An isoleucine on a loop of FAD synthase from Methanocaldococcus infernus sat at the heart of the site, with the first helix of a 63-residue minibinder laid against it. All structures and shifts in binding described here were computed, and none was measured.

Target sequence: MKRVVAAGTFDILHPGHYEFLKFAKSLGDELIVIVARDKTVEKIKGRKPIIPEEQRRAMVEALKPVDKAILGSLNNKLEPIIELKPDIIVLGPDQRTFDEEELKRELKKYDLSPKIVRFNKYIKCPFHSSYDIVKEILKRYGGKE

Starting binder: SDEIYRELRQYYINSYERLEKRYPGSDGKSLEELFKNPEFEEALDYLIRYMLEQIRDRRDFKN

A model of the two together, with the target as the first chain:
Amino acid sequence: MKRVVAAGTFDILHPGHYEFLKFAKSLGDELIVIVARDKTVEKIKGRKPIIPEEQRRAMVEALKPVDKAILGSLNNKLEPIIELKPDIIVLGPDQRTFDEEELKRELKKYDLSPKIVRFNKYIKCPFHSSYDIVKEILKRYGGKE
Amino acid sequence: SDEIYRELRQYYINSYERLEKRYPGSDGKSLEELFKNPEFEEALDYLIRYMLEQIRDRRDFKN
Repeated sequence: MKRVVAAGTFDILHPGHYEFLKFAKSLGDELIVIVARDKTVEKIKGRKPIIPEEQRRAMVEALKPVDKAILGSLNNKLEPIIELKPDIIVLGPDQRTFDEEELKRELKKYDLSPKIVRFNKYIKCPFHSSYDIVKEILKRYGGKE
Repeated sequence: SDEIYRELRQYYINSYERLEKRYPGSDGKSLEELFKNPEFEEALDYLIRYMLEQIRDRRDFKN
């Protein structure tokens, strides 16, 4: 059984989130998603997500590819990964600045060597032009930095 | 299906209301004006129906 872990904020849910999670699930048998805590996002981005963390977790868990969604750790961000011992970790496009070699080094200290796979944005979703308009509205409001 | 559709619609409406409160003074783009626009309503319906297909079977969804 291959366990896949993906992580993210997953604020206002949209098709891009689904495509990411569908891709992550395709890599293994079980997909567990780590949803960022409100405080963690506030520390990193300067403000809390629009949607409270438990609602974000519940919405993610409702999606077909997701076997389980959990809240991340407020103390050690690696703690859920160390506990879950995934075979594969999937990084999203928003995690471009994340140093995957440093992640590998840190996990080796816990005797963990998962594959690290990056979801890239050239994976196409069929879109209608009306759909693109709504996607742009959601991106403009849901993804403001 | 109709119940889940309404729940998703309410989820997106509430999300847009929270965005509007956080960013007051958005010129000409109030939710009231957006909901009067047939193109927006059509796009919202398409988004909801797309996401509805991605949610687990309704029998598994309810406890």

That isoleucine, target Ile12, met binder Tyr12, Ser15 and Leu19, while binder Tyr11 and Tyr12 hydrogen-bonded to the neighbouring target backbone. The binder's third helix covered target Pro15, and its tail ran past target Tyr18, Ala62 and Lys64. Each round edited the best design so far, called the reference, beginning with this one.

## Round 1

Binder Tyr12, which lay on target Ile12 and bonded to the Leu13 backbone, went to Trp. Binder Ile55, grazing target Ala62 and Lys64, went to Glu. The variant was predicted to bind far worse. No reliable pose emerged, so blaming the lost tyrosine hydroxyl was only a guess.

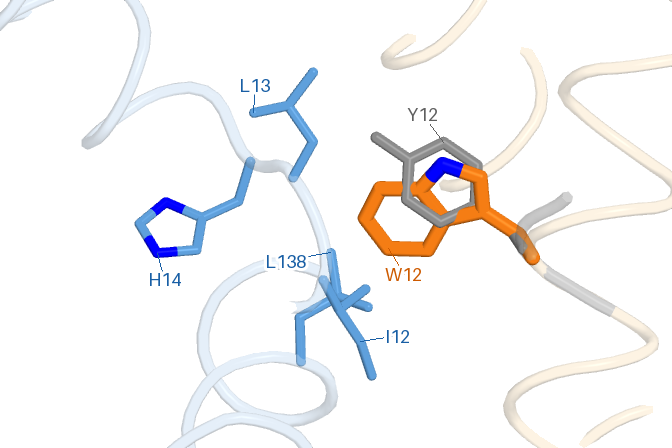
Tyr12 (gray) to Trp (orange), overlaid on the earlier pose, with target Ile12, Leu13 and His14 in blue. Dashes in these pictures mark polar contacts in a single prediction; a bond that most other predictions lack is treated as absent in the text.

## Round 2

The binder edits were Gln54 to His and Arg56 to Lys. The glutamine had hydrogen-bonded to target Tyr18 and the Lys64 backbone; the arginine had paired backbones with target Ala62 and touched Lys64. Binding was predicted to strengthen, and this became the reference. His54 kept the old contacts. Lys56 added hydrogen bonds to the backbone of target Glu61 and Val66, plus packing against Ala62 and Leu63. Its ammonium group probably suited the carbonyls exposed at this helix end.

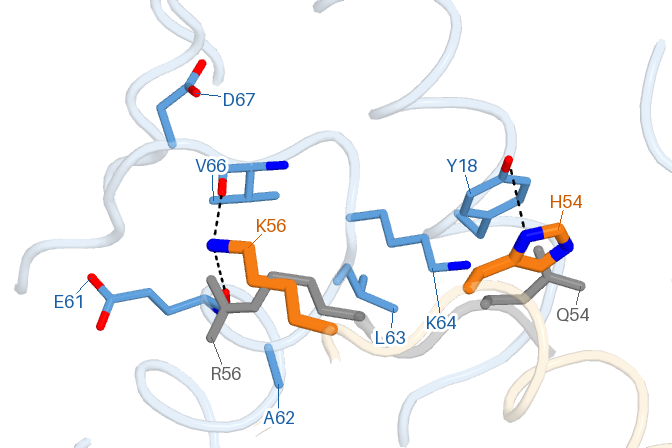
Arg56 to Lys and Gln54 to His, with target Tyr18, Glu61, Ala62, Lys64 and Val66.

## Round 3

Binder Tyr23, then just brushing target Arg47, became Asp, and binder His54, bonded to target Tyr18, became Met. By the model, the result was much less likely to bind. It had no dependable pose to explain this, though methionine would be a poor hydrogen-bond partner for Tyr18.

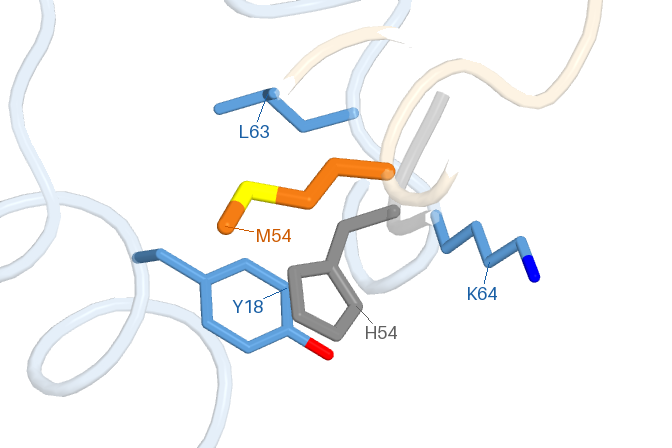
His54 to Met, with target Tyr18, Leu63 and Lys64.

## Round 4

This round took binder Tyr11 to Trp and Glu39 to Val. The tyrosine had bonded to the backbone of target Asp11 and Leu13; the glutamate had no lasting contact. Predicted binding weakened sharply. Trp11 rested on target Ile12 and Met59 without those bonds, the likely cost, while Val39 reached target Arg140.

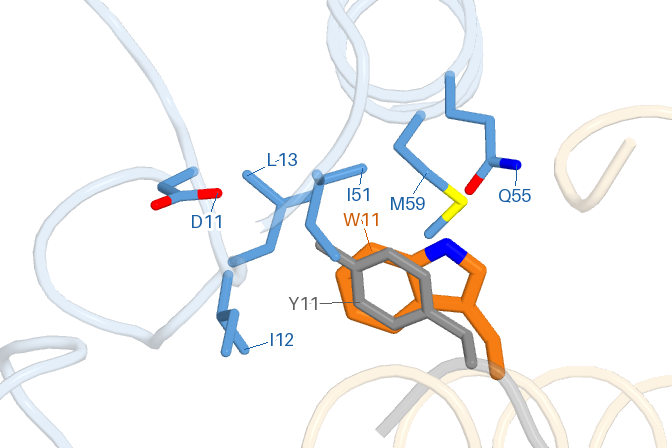
Tyr11 to Trp, with target Asp11, Ile12, Leu13 and Met59.

## Round 5

Binder Tyr12 to Val and Lys56 to Ile replaced side chains bonded to the target backbone, the first at Leu13 and the second at Glu61 and Val66. The pair was predicted to weaken binding greatly. The pose was uncertain, but neither new side chain could hydrogen-bond, which may have mattered at either site.

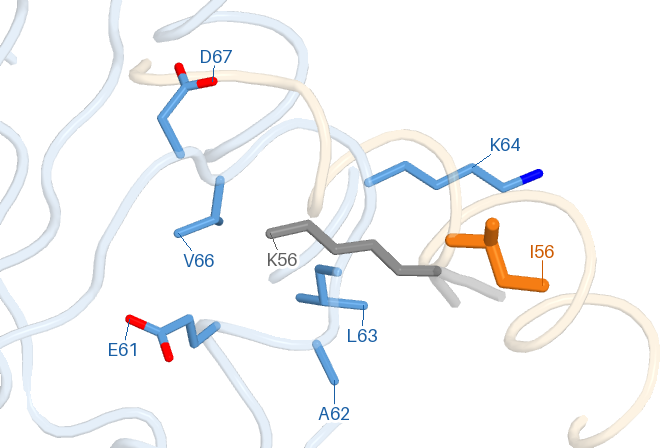
Lys56 to Ile, overlaid on the earlier pose, with target Glu61, Ala62 and Val66.

## Round 6

Binder Glu20, clear of the target, went to Asp. Binder Arg22, bonded to the backbone of target Lys48 and Pro49 but close to Arg47, went to Ala. Predicted binding was about unchanged, and the reference stayed. Ala22 merely skimmed target Ile50; relief from charge repulsion perhaps offset the lost bonds.

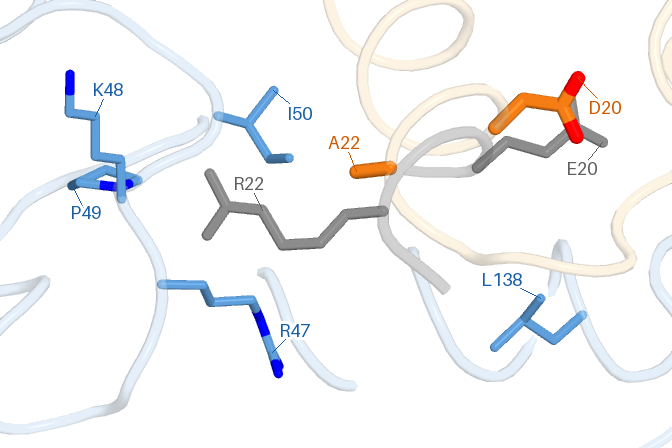
Arg22 to Ala and Glu20 to Asp, with target Arg47, Lys48, Pro49 and Ile50.

## Round 7

Binder Tyr11, bonded to target Asp11 and Leu13, was changed to Ile, and binder Asn37, without a steady partner, to Tyr. The model made this variant far less likely to bind. Ile11 kept only target Met59, and binder Met51 left target His14 and Pro15. New packing by Tyr37 against target Ile137 and Tyr141 apparently could not compensate.

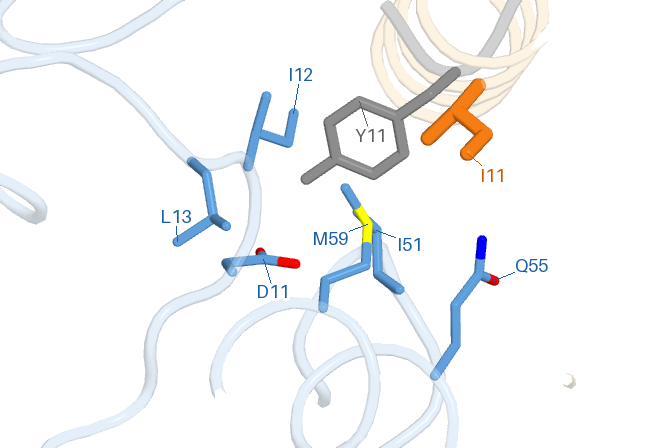
Tyr11 to Ile, with target Asp11, Leu13 and Met59.

## Round 8

Binder Asn37, off the interface, became Arg, and Lys56, which held the backbone of target Glu61 and Val66, became Leu. Much worse binding was predicted. Arg37 found no partner, Leu56 lost those bonds, and the binder shifted, parting its Tyr11 from the target Asp11 backbone. The lysine may have helped hold the pose.

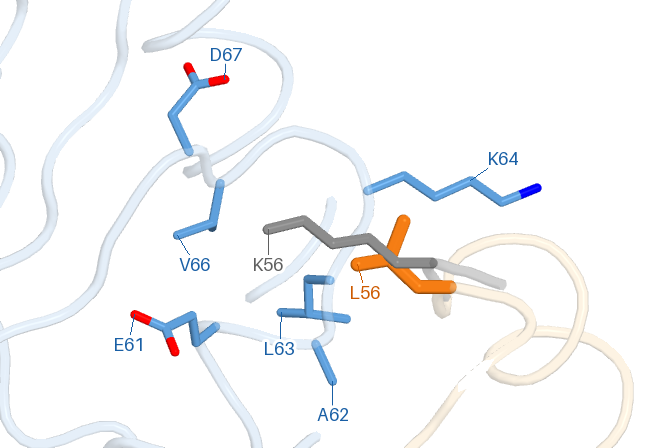
Lys56 to Leu, with target Glu61, Ala62, Lys64 and Val66.

## Round 9

Binder Tyr16 to Ile and Ser26 to Pro altered residues with no stable target contact. The design was predicted to bind better and became the reference. Ile16 lightly touched target Val134 and Ile137, and Pro26 remained clear. In the binder's tail, Phe61 gained target Met59 and Lys62 gained target Gln55. The benefit looked indirect, possibly from proline stiffening its loop, but neither edit was tested alone.

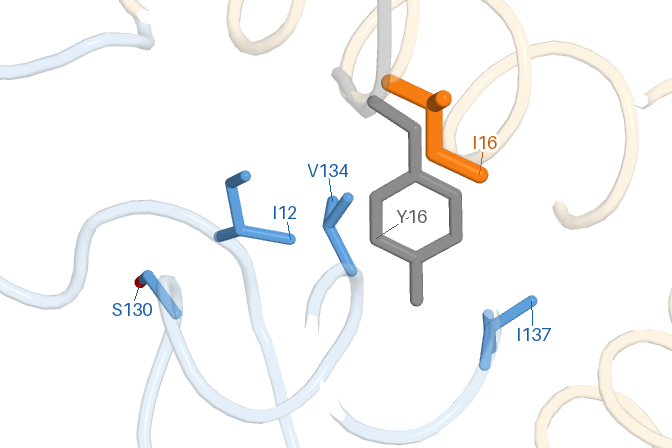
Tyr16 to Ile, with target Ile12, Val134 and Ile137.

## Round 10

Binder Lys29, away from the target, went to Met, and His54, against target Tyr18 and Lys64, returned to Gln. This was predicted to weaken binding. Met29 stayed clear and Gln54 matched the histidine's contacts, leaving no local explanation. Farther off, binder Arg18 lost target Pro52 and binder Lys62 lost target Gln55.

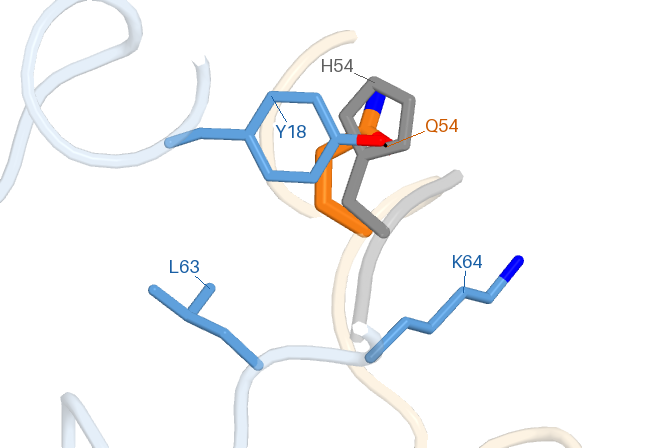
His54 to Gln, with target Tyr18, Leu63 and Lys64.

## Round 11

The binder edits were Asp27 to Thr and Lys56 to Asn. The aspartate had grazed target Gly143, and the lysine had bonded to target Glu61 and Val66. Binding became far less likely, by the model. Thr27 made no steady contact, and Asn56 kept only target Ala62 and Lys64. Though polar, asparagine was probably too short, and it lacked the charge.

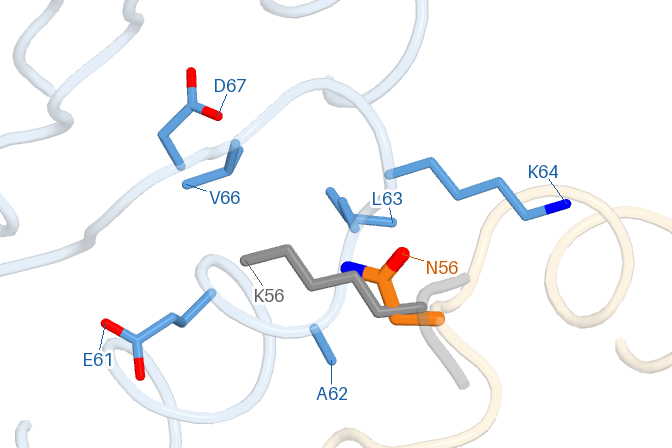
Lys56 to Asn, with target Glu61, Ala62, Lys64 and Val66.

## Round 12

Binder Lys29, with no regular contact, became Arg, while His54, on target Tyr18 and Lys64, became Glu. The variant was predicted to bind much worse. Arg29 brushed target Leu138, Glu54 retained the old contacts, and binder Lys62 left target Gln55. This explained little, although a carboxylate may have been costly to shield from water beside Tyr18.

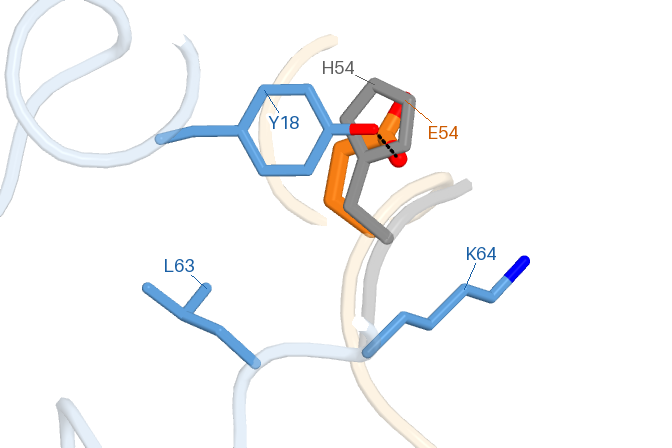
His54 to Glu, with target Tyr18, Leu63 and Lys64.

## Round 13

Binder Phe40, resting on target Ile137, went to Met, and binder Lys62, lying along target Glu54, Gln55 and Ala58, went to Ala. Predicted binding fell. Met40 still met Ile137, but Ala62 lost its partners and binder Tyr11 and Arg18 shed some packing. A looser tail was a plausible cause.

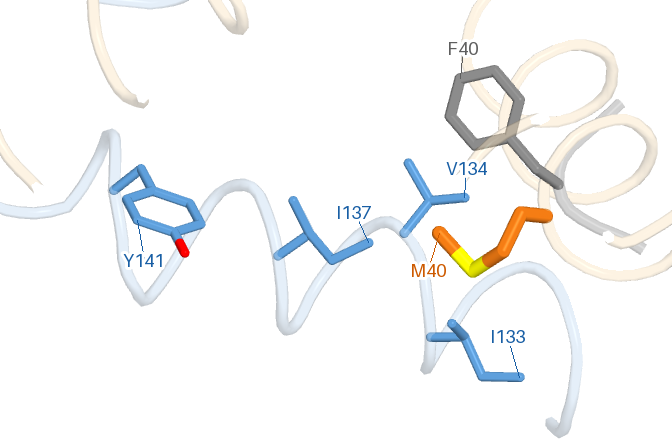
Phe40 to Met, with target Ile133, Val134, Ile137 and Tyr141.

## Round 14

Binder Ser15, against target Ile12, became Thr, and Phe40, against target Ile137, again became Met. The model predicted far weaker binding. Met40 held its contact and Thr15 added target Ile51, while the binder's tail lost packing with target Met59 and Gln55. The extra methyl may have crowded a close fit.

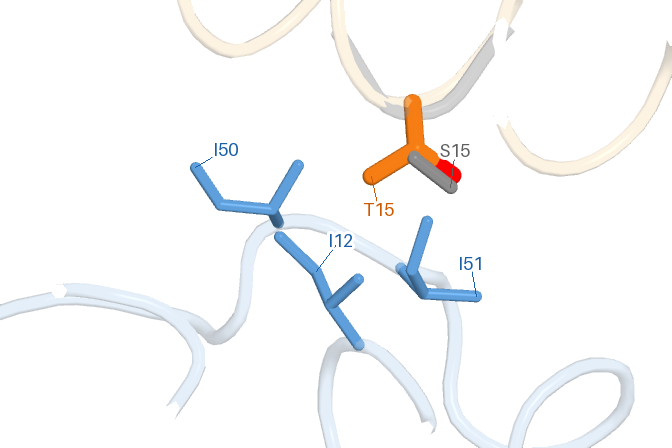
Ser15 to Thr, with target Ile12, Ile50 and Ile51.

## Round 15

Binder Ser15 to Thr, beside target Ile12, now came with Leu19 to Ile, where the leucine had touched target Ile50, Tyr131 and Val134. This design was much less likely to bind, by the model. Thr15 again reached target Ile51, and Ile19 met target Ile50 and Ile137. The repeat cast suspicion on threonine's branching without isolating it.

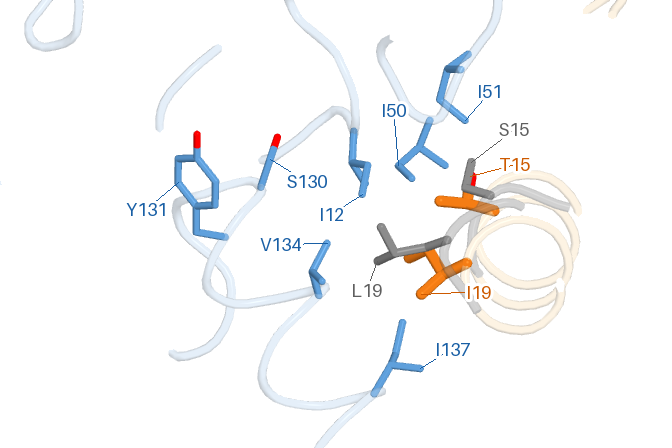
Leu19 to Ile and Ser15 to Thr, with target Ile12, Ile50, Ile51 and Ile137.

## Round 16

Binder Ile16 to Met and Glu39 to Trp replaced faint contacts, the former with target Val134 and Ile137, the latter with Arg140. A large drop in binding was predicted. Met16 had no steady partner, Trp39 settled on target Ile133, and the pose moved. The bulky indole may have displaced the binder.

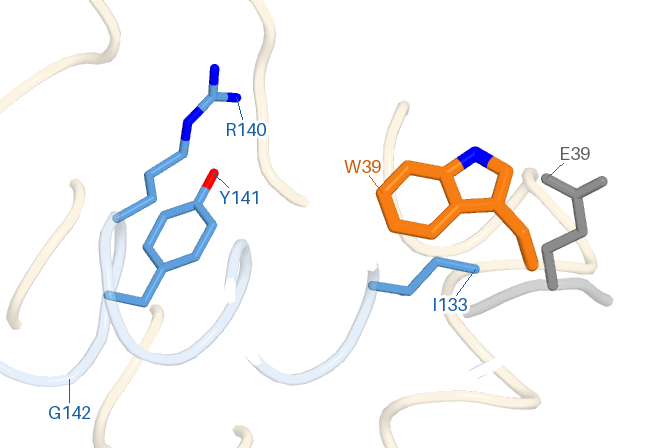
Glu39 to Trp, with target Ile133, Arg140 and Tyr141.

## Round 17

Binder Tyr23, which lay against target Arg47 and hydrogen-bonded to it, became Phe; binder Glu39, skimming target Arg140, became Tyr. Together they were predicted to weaken binding greatly. Phe23 kept the packing without the bond, and Tyr39 leaned on Arg140. Either the missing hydroxyl or the lost negative charge near Arg140 could have been responsible.

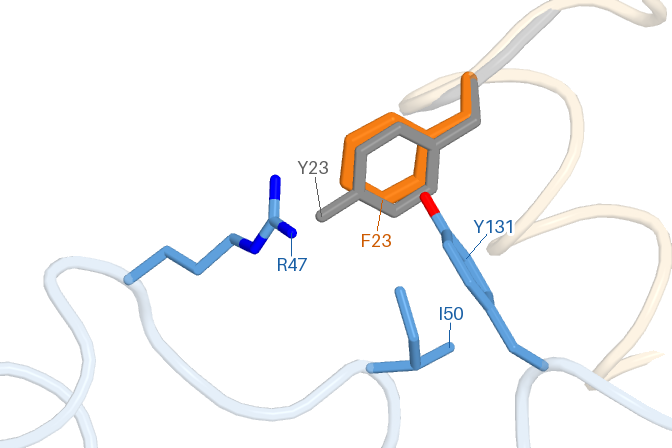
Tyr23 to Phe, with target Arg47, Ile50 and Tyr131.

## Round 18

Binder Tyr23, on target Arg47, went to Glu, and binder Lys62, on target Glu54, Gln55 and Ala58, went to Ala. The variant was predicted to bind worse. Glu23 formed a salt bridge with Arg47, while Ala62 disengaged. The decline was milder than with other replacements of Tyr23, perhaps because a polar link survived, though the accompanying edits differed.

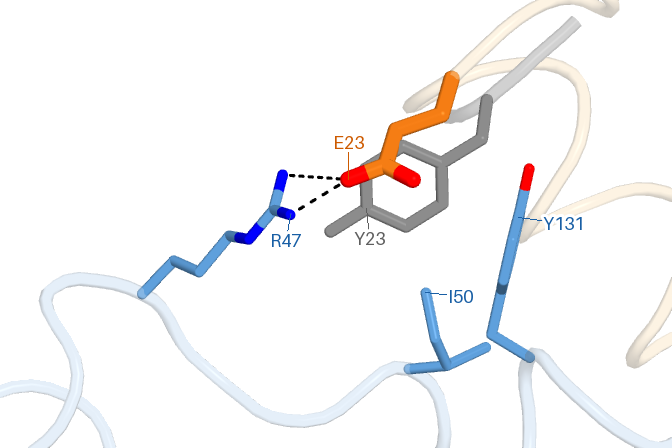
Tyr23 to Glu, with target Arg47, Ile50 and Tyr131.

## Round 19

Binder Tyr23, bonded to target Arg47, became Gln, and binder Leu47, seated on target Pro15 and Phe127, became Trp. By the model, binding was far less likely. Gln23 hardly reached Arg47, and in an altered pose Trp47 spread from target His14 and Pro15 to the helix bearing Ile137 and Tyr141. That wider contact seemed to come at the expense of the original fit.

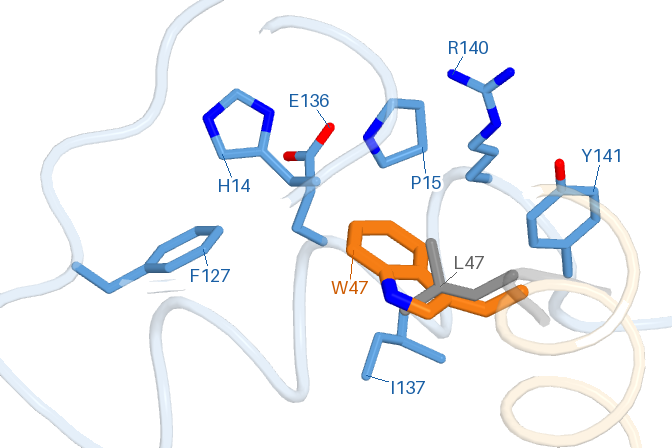
Leu47 to Trp, with target His14, Pro15, Phe127 and Ile137.

## The resulting design

The best design came from round 9 and carried Tyr16 to Ile, Ser26 to Pro, Gln54 to His and Arg56 to Lys. It was predicted to bind far better than the start, with a confidently modelled interface.

Final binder: SDEIYRELRQYYINSIERLEKRYPGPDGKSLEELFKNPEFEEALDYLIRYMLEHIKDRRDFKN

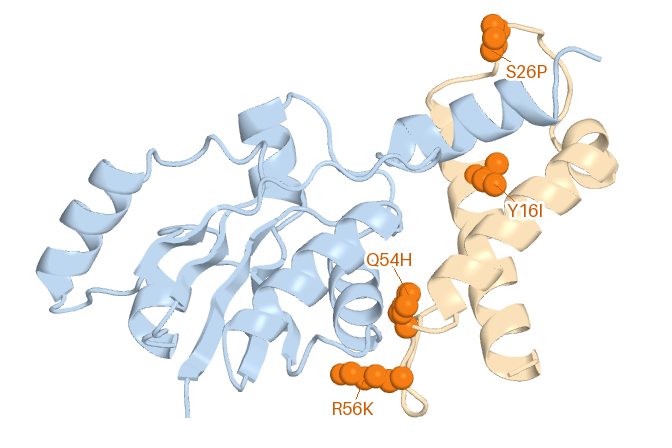
The final complex, with the target pale blue, the binder pale orange and side chains changed from the start as orange spheres.

The predictions favored side chains that hydrogen-bonded to exposed target backbone: tyrosines at binder positions 11 and 12 for the loop around target Ile12, and lysine at 56 for target Glu61 and Val66. They also favored binder His54 against target Tyr18, binder Tyr23 against target Arg47, and a small serine at binder position 15. Binder Leu19, Phe40, Leu47 and Met51 supplied hydrophobic packing, while Phe61 and Lys62 laid the tail along the target helix bearing Gln55, an arrangement that accompanied Ile16 and Pro26.

Because edits came in pairs, these preferences remained inferences. The predictions argued against nonpolar or short side chains at binder position 56, replacing the tyrosines at 11, 12 or 23, branching at 15, and large aromatics at 39 or 47. Extra packing repeatedly failed to improve predicted binding when it came with lost hydrogen bonds or a moved pose.